# Editing a nanobody against a DUF1330 protein

The target is a small DUF1330 domain-containing protein from Pseudomonadota. Its binding site combines a largely hydrophobic patch, where a helix meets several strands, with a neighboring loop that carries a glutamate.

Target sequence: MPAYVIGEVKILKPDELGAYGRMVAEAVARYGGRYLARGAEPFVFEGGPAHNVLLIEFPDGETARKWYASPEYQAAKKLREGKTNLRLCVIEP

Starting nanobody (VHH) sequence: QLQLVESGGGLVQAGGSMRLSCAASRNIGSSYMGWHRQAPGKQRELVAKISRYTTYYADSVKGRFTISRDNTKNTVYLQMNSLKVEDTAVYYCAAATNVFDWDYWGQGTQVTVSS

All structures and binding effects here are model predictions, so experiments might show something different. Numbering runs sequentially along each chain and follows no antibody scheme.

At the start, the binder's CDR3 covers the patch with V99 and F100, flanked by N98 and D101. In CDR2, S51, Y53 and T54 gather around the target's E41, while Y32 in CDR1 reaches the target's G39 and N52. Each design is made from the best one so far, called the parent sequence, and compared with it.

## V99->Q

The verdict on V99->Q is reduced predicted binding. The binder's V99 rests against target I11, G39 and N52 and shares a backbone hydrogen bond with R38. The glutamine design cannot be placed reliably, but a longer, polar side chain plausibly suits this partly hydrophobic spot less well. V99 stays.

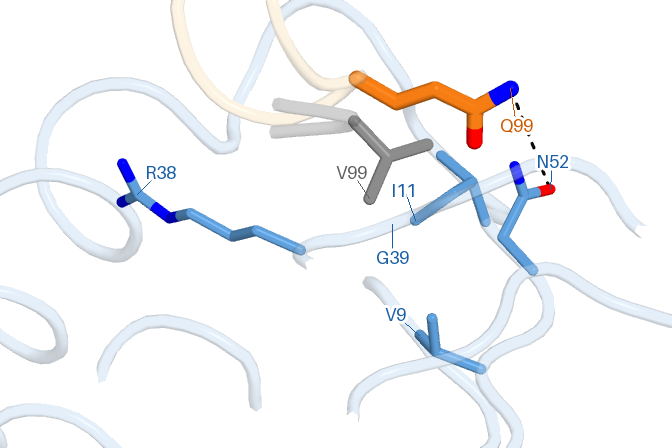
V99->Q beside target V9, I11, R38, G39 and N52, with the old side chain gray, the new one orange and target residues blue. Here and below, any dashes link polar atoms that lie close in one sampled model; the text follows the consensus of the predictions, so the two can differ.

## D101->R

The model says D101->R weakens the interface with the target. The binder's D101 lies against target G18 and forms a salt bridge with R22. The new pose is uncertain, though putting a positive charge opposite another arginine would be expected to turn attraction into repulsion. D101 is kept.

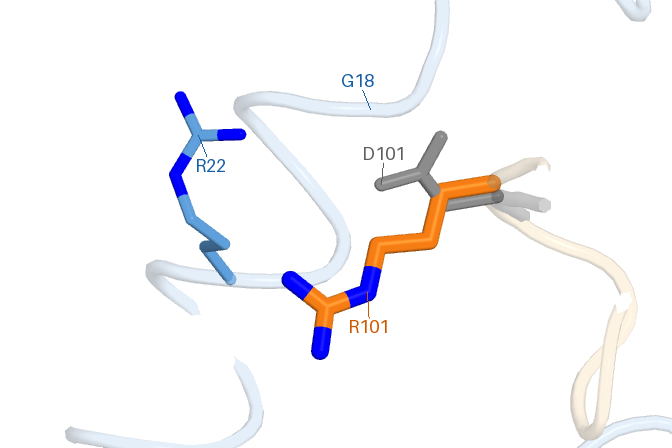
D101->R with target G18 and R22.

## Y32->F/T97->W

Carrying Y32->F/T97->W, the nanobody is predicted to bind more strongly than the parent sequence. Without its hydroxyl, binder position 32 gives up hydrogen bonds to target N52 and the G39 backbone, and only grazes them. In CDR3, position 97 brushes target R38 both before and after. These contacts do not explain the gain, and this design cannot separate the edits. Both are carried forward.

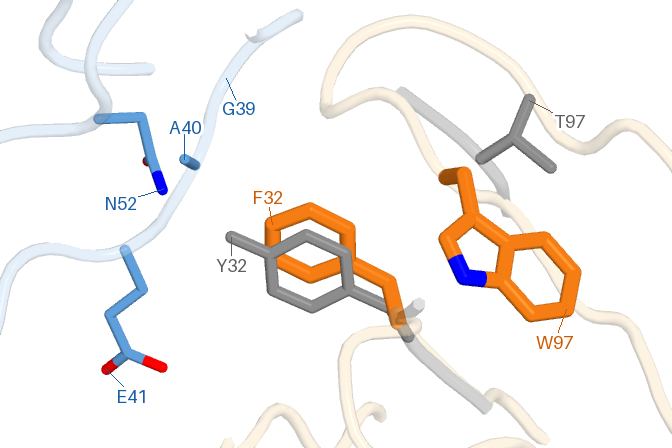
Y32->F/T97->W with target G39, A40, E41 and N52.

## F32->L/T54->S

Here F32->L/T54->S is examined, and predicted binding is diminished. The binder's L32 loses even the light contact F32 makes with target G39 and N52. S54 still hydrogen-bonds to target E41 but lacks the backbone bond that T54 supplies. Either loss could matter, and neither edit is kept.

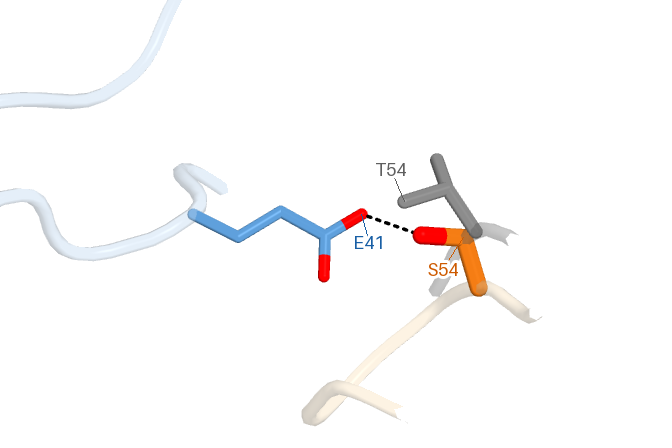
T54->S with target E41.

## Y53->H

Compared with the parent sequence, Y53->H produces about equivalent computed binding. The smaller ring in CDR2 stays against target E41, with the backbone hydrogen bond intact, but no longer reaches F43. Elsewhere, binder F100 gains a backbone bond with target G18, while binder T54 loses a bond to E41. The changes may roughly cancel, and Y53 remains.

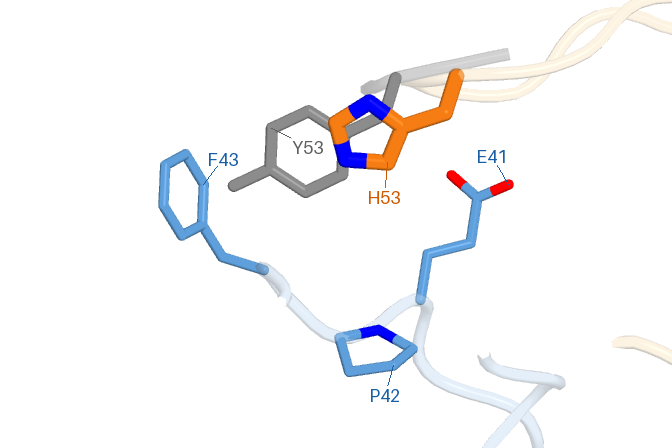
Y53->H with target E41, P42 and F43.

## T54->D/F100->L

The verdict on T54->D/F100->L is sharply reduced predicted binding, with no dependable pose. In the parent sequence, F100 nestles among target V9, I11, L17, Y20, G21 and L54, and T54 hydrogen-bonds to E41. Leucine may underfill the hydrophobic patch, and aspartate brings a negative charge toward a glutamate. Either could be responsible, and both are dropped.

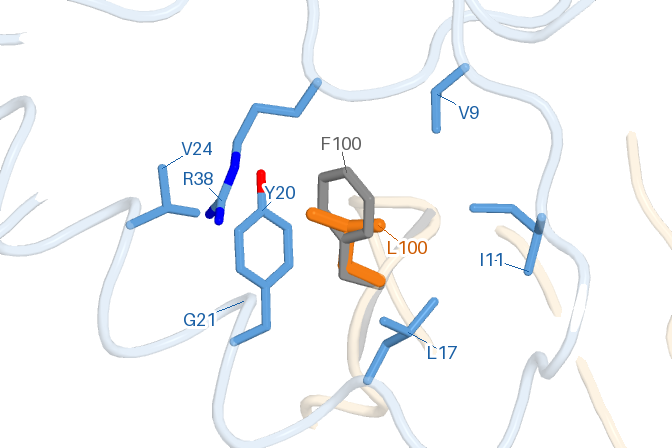
F100->L with target V9, I11, L17, Y20, G21, V24 and R38.

## Y53->R/N98->Y

The model says Y53->R/N98->Y greatly strengthens the interface. Where the binder's N98 leans only on target R38, Y98 also lies against G21 and Y35 and hydrogen-bonds to the G21 backbone, spanning helix and strand. The binder's R53 preserves tyrosine's contacts with target E41 and F43 and brings a complementary charge to that loop.

Binder F100 also gains a backbone bond with target G18, while T54 loses a bond to target E41. Both edits make chemical sense, though their shares of the gain are unknown. Both enter the parent sequence.

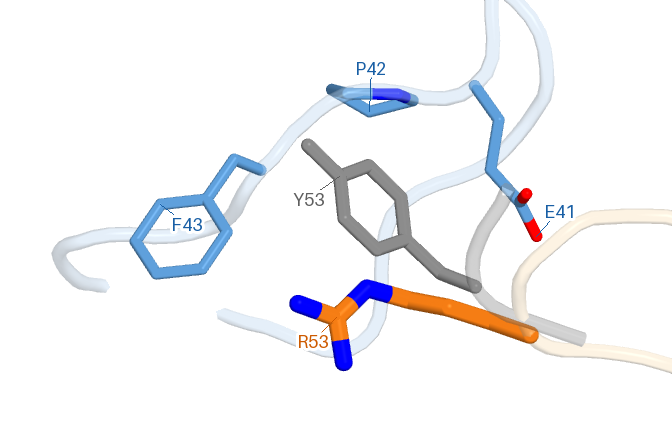
Y53->R with target E41, P42 and F43.

## S51->G/R52->K

Carrying S51->G/R52->K, the nanobody is expected to bind much like the parent sequence. Glycine gives up serine's hydrogen bond to target E41, while position 52 keeps its backbone bond there. Other binder residues adjust around E41: F32 settles against it, T54 adds a backbone bond, and R53 trades packing for a bond to its backbone. These shifts may offset the loss. Neither edit is adopted.

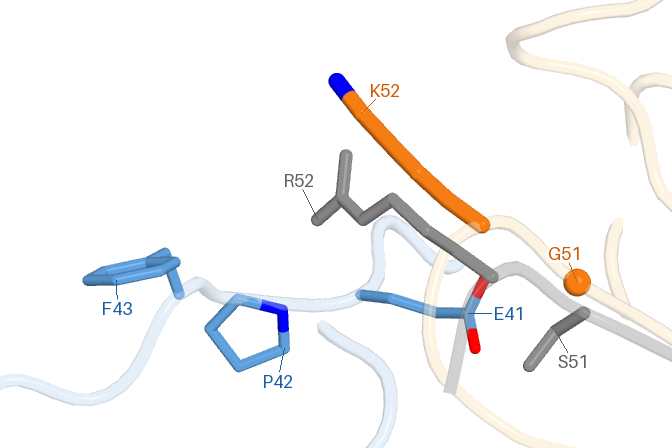
S51->G/R52->K with target E41, P42 and F43.

## R52->K

Here R52->K is examined alone, and modelled binding is greatly diminished. The backbone bond to target E41 persists, so the contacts offer no explanation. The comparison with the previous design is useful, however: the same lysine is tolerated beside G51, suggesting that glycine compensates, perhaps by letting CDR2 adjust. The parent sequence stands.

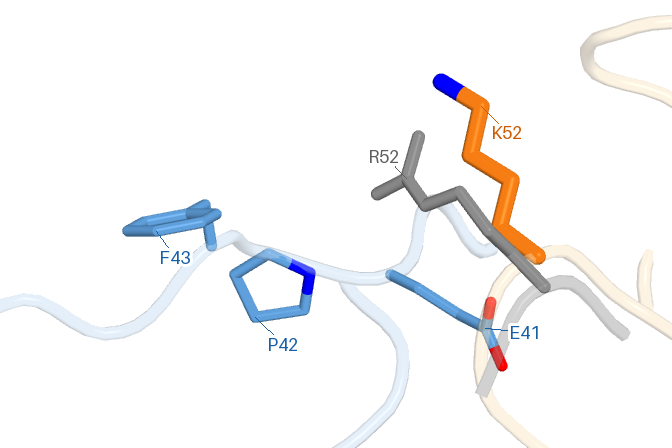
R52->K with target E41, P42 and F43.

## S51->H/T54->Y

Compared with the parent sequence, S51->H/T54->Y produces far looser predicted binding. The binder's S51 hydrogen-bonds to target E41, which T54 only skims at this stage. No trustworthy pose emerges for the replacements, but two rings may crowd a space that small side chains fit. Both edits are discarded.

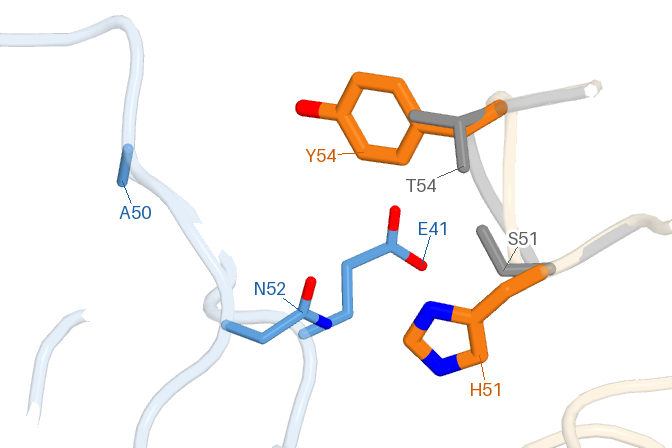
S51->H/T54->Y laid onto the parent sequence's pose, with target E41, A50 and N52.

## T54->Y/Y98->L

The verdict on T54->Y/Y98->L is greatly reduced computed binding, and the pose is again uncertain. Leucine has neither the ring nor the hydroxyl of the binder's Y98, which spans target G21, Y35 and R38. Tyrosine at binder position 54, beside target E41, is shared with the previous design and is also suspect, though neither design isolates it. Neither edit is retained.

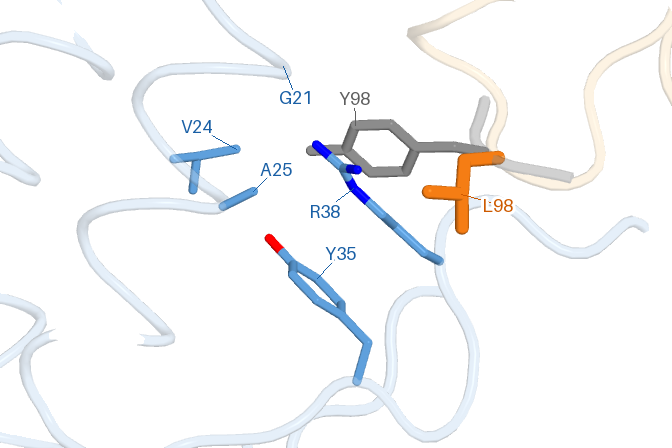
Y98->L with target G21, V24, A25, Y35 and R38.

## S51->G/R52->A

The model says S51->G/R52->A strengthens the interface. The binder's A52 keeps the backbone bond to target E41, which needs no long side chain. G51 loses serine's bond to E41 and R53 stops packing there, but F32 now rests on that glutamate and T54 bonds to it through both backbone and side chain.

This design differs from S51->G/R52->K only at position 52, so alanine appears preferable to lysine beside G51. Both edits are carried forward.

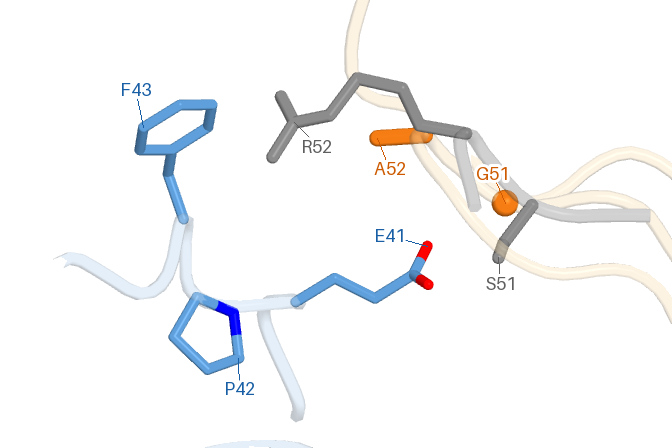
S51->G/R52->A with target E41, P42 and F43.

## F32->M

Carrying F32->M, the nanobody is predicted to be a much weaker binder than the parent sequence. Its F32 lies against target E41, whereas the methionine design has no reliable placement. A flat, rigid ring may support this part of the interface better than an aliphatic chain, which also fits the earlier design containing L32. F32 stays.

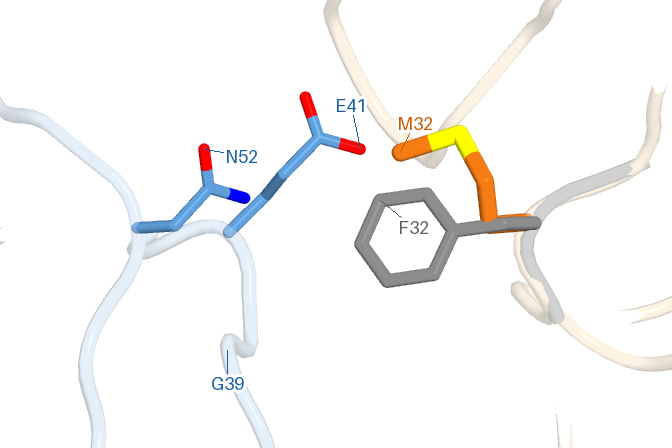
F32->M laid onto the parent sequence's pose, with target G39, E41 and N52.

## W97->T

Here the reversion W97->T is examined, and predicted binding falls steeply. Either residue makes only glancing contact with target R38. The threonine design even adds contacts, from binder R53 to target E41 and from binder Y98 to target A25 and Y35, so the contacts do not account for the drop. This single edit shows that tryptophan matters in the current sequence, possibly by shaping CDR3. W97 is kept.

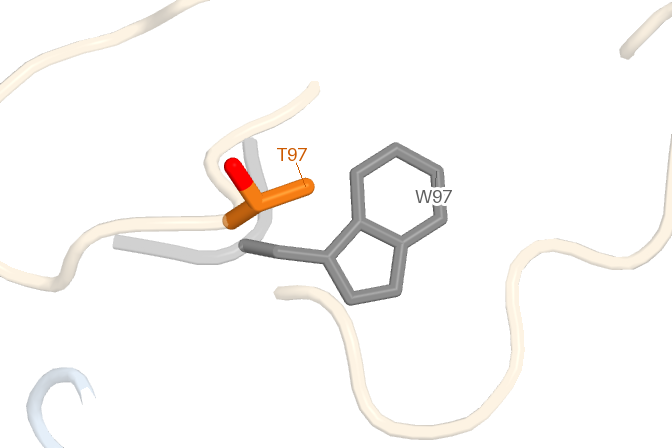
W97->T, with no target residue close enough to be drawn.

## A96->S

Compared with the parent sequence, A96->S produces tighter computed binding. Neither residue at this CDR3 position touches the target consistently, leaving the gain unexplained by contacts. The added hydroxyl might steady the loop's base from within the binder. S96 joins the parent sequence.

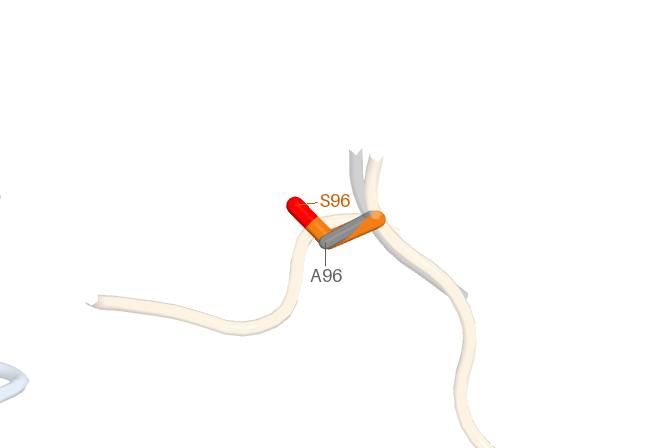
A96->S, with no target residue near enough to be shown.

## G51->Q/A52->S

The verdict on G51->Q/A52->S is much reduced predicted binding. The binder's Q51 presses on target E41 and hydrogen-bonds to N52 and the G39 backbone, while binder S52 retains the backbone bond to E41. However, binder F32 loses its packing against G39 and E41, and R53 leaves target F43. Glutamine may win its bonds by displacing useful neighbors, although serine could contribute to the loss. Both edits are set aside.

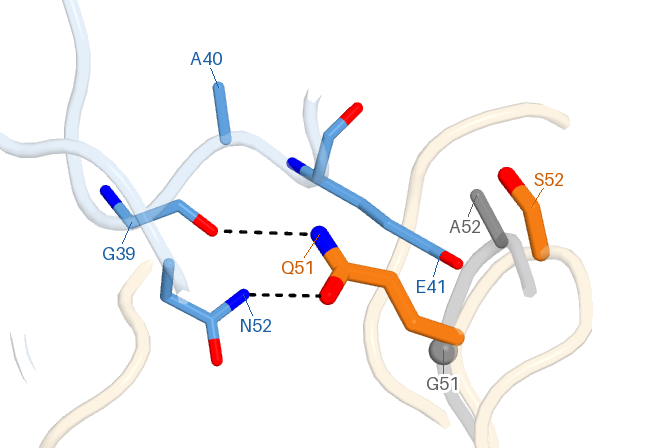
G51->Q/A52->S with target G39, A40, E41 and N52.

## T54->S/Y98->N

The model says T54->S/Y98->N weakens the interface. The binder's N98 keeps contact with target R38 but no longer reaches G21 or Y35. S54 holds a hydrogen bond to target E41 without threonine's packing or backbone bond. Binder L46 also loses contact with target P14, as does binder V99 with target N52. Both edits thin the interface, and neither is kept.

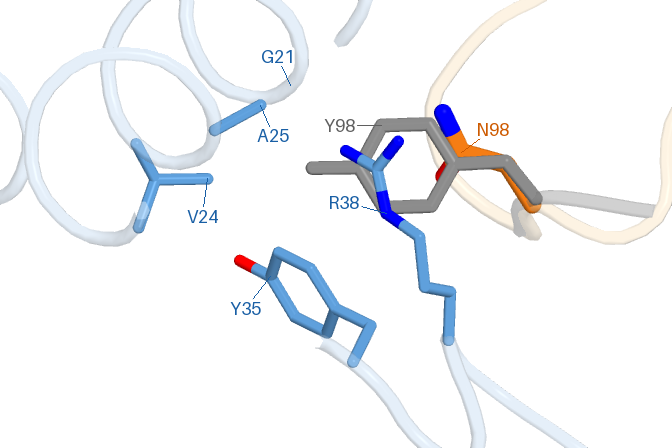
Y98->N with target G21, V24, A25, Y35 and R38.

## The final design and what the target favors

The best design is the one produced by A96->S. It carries Y32->F/S51->G/R52->A/Y53->R/A96->S/T97->W/N98->Y, has a confidently modelled interface, and is predicted to bind far better than the starting nanobody.

Final sequence: QLQLVESGGGLVQAGGSMRLSCAASRNIGSSFMGWHRQAPGKQRELVAKIGARTTYYADSVKGRFTISRDNTKNTVYLQMNSLKVEDTAVYYCAASWYVFDWDYWGQGTQVTVSS

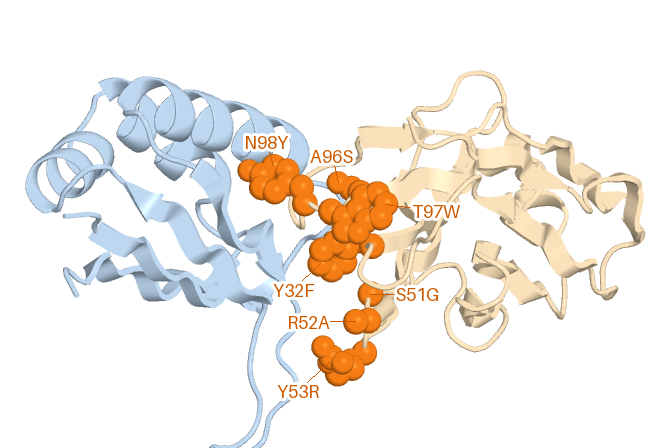
The whole final complex, with the target pale blue, the binder pale orange and side chains that differ from the start as orange spheres.

The predictions favor a CDR3 that fills the hydrophobic patch and makes polar contacts at its rim. That means a compact nonpolar V99 against target I11, a large aromatic F100 among V9, I11, L17, Y20 and L54, and an acidic D101 facing R22. The binder's Y98 supplies a ring and hydroxyl between target G21, Y35 and R38. Its W97 and S96 are also favored, despite little or no direct contact.

Around target E41, the predictions favor backbone hydrogen bonds from binder positions 52 to 54, with small G51 and A52, a threonine at 54, and R53 extending to target F43. The binder's aromatic F32 covers target G39 and E41. At the edge, binder Y56 and framework L46 meet target P14, and L46 also engages D15, though neither binder position is tested by an edit.

The predictions argue against glutamine at binder position 99, a positive charge at 101, an aliphatic chain at 32, threonine at 97, and lysine at 52 beside S51. Less certainly, because the evidence comes from paired edits, they disfavor bulk at 51 or 54, an acid or serine at 54, and removing the rings at 98 or 100.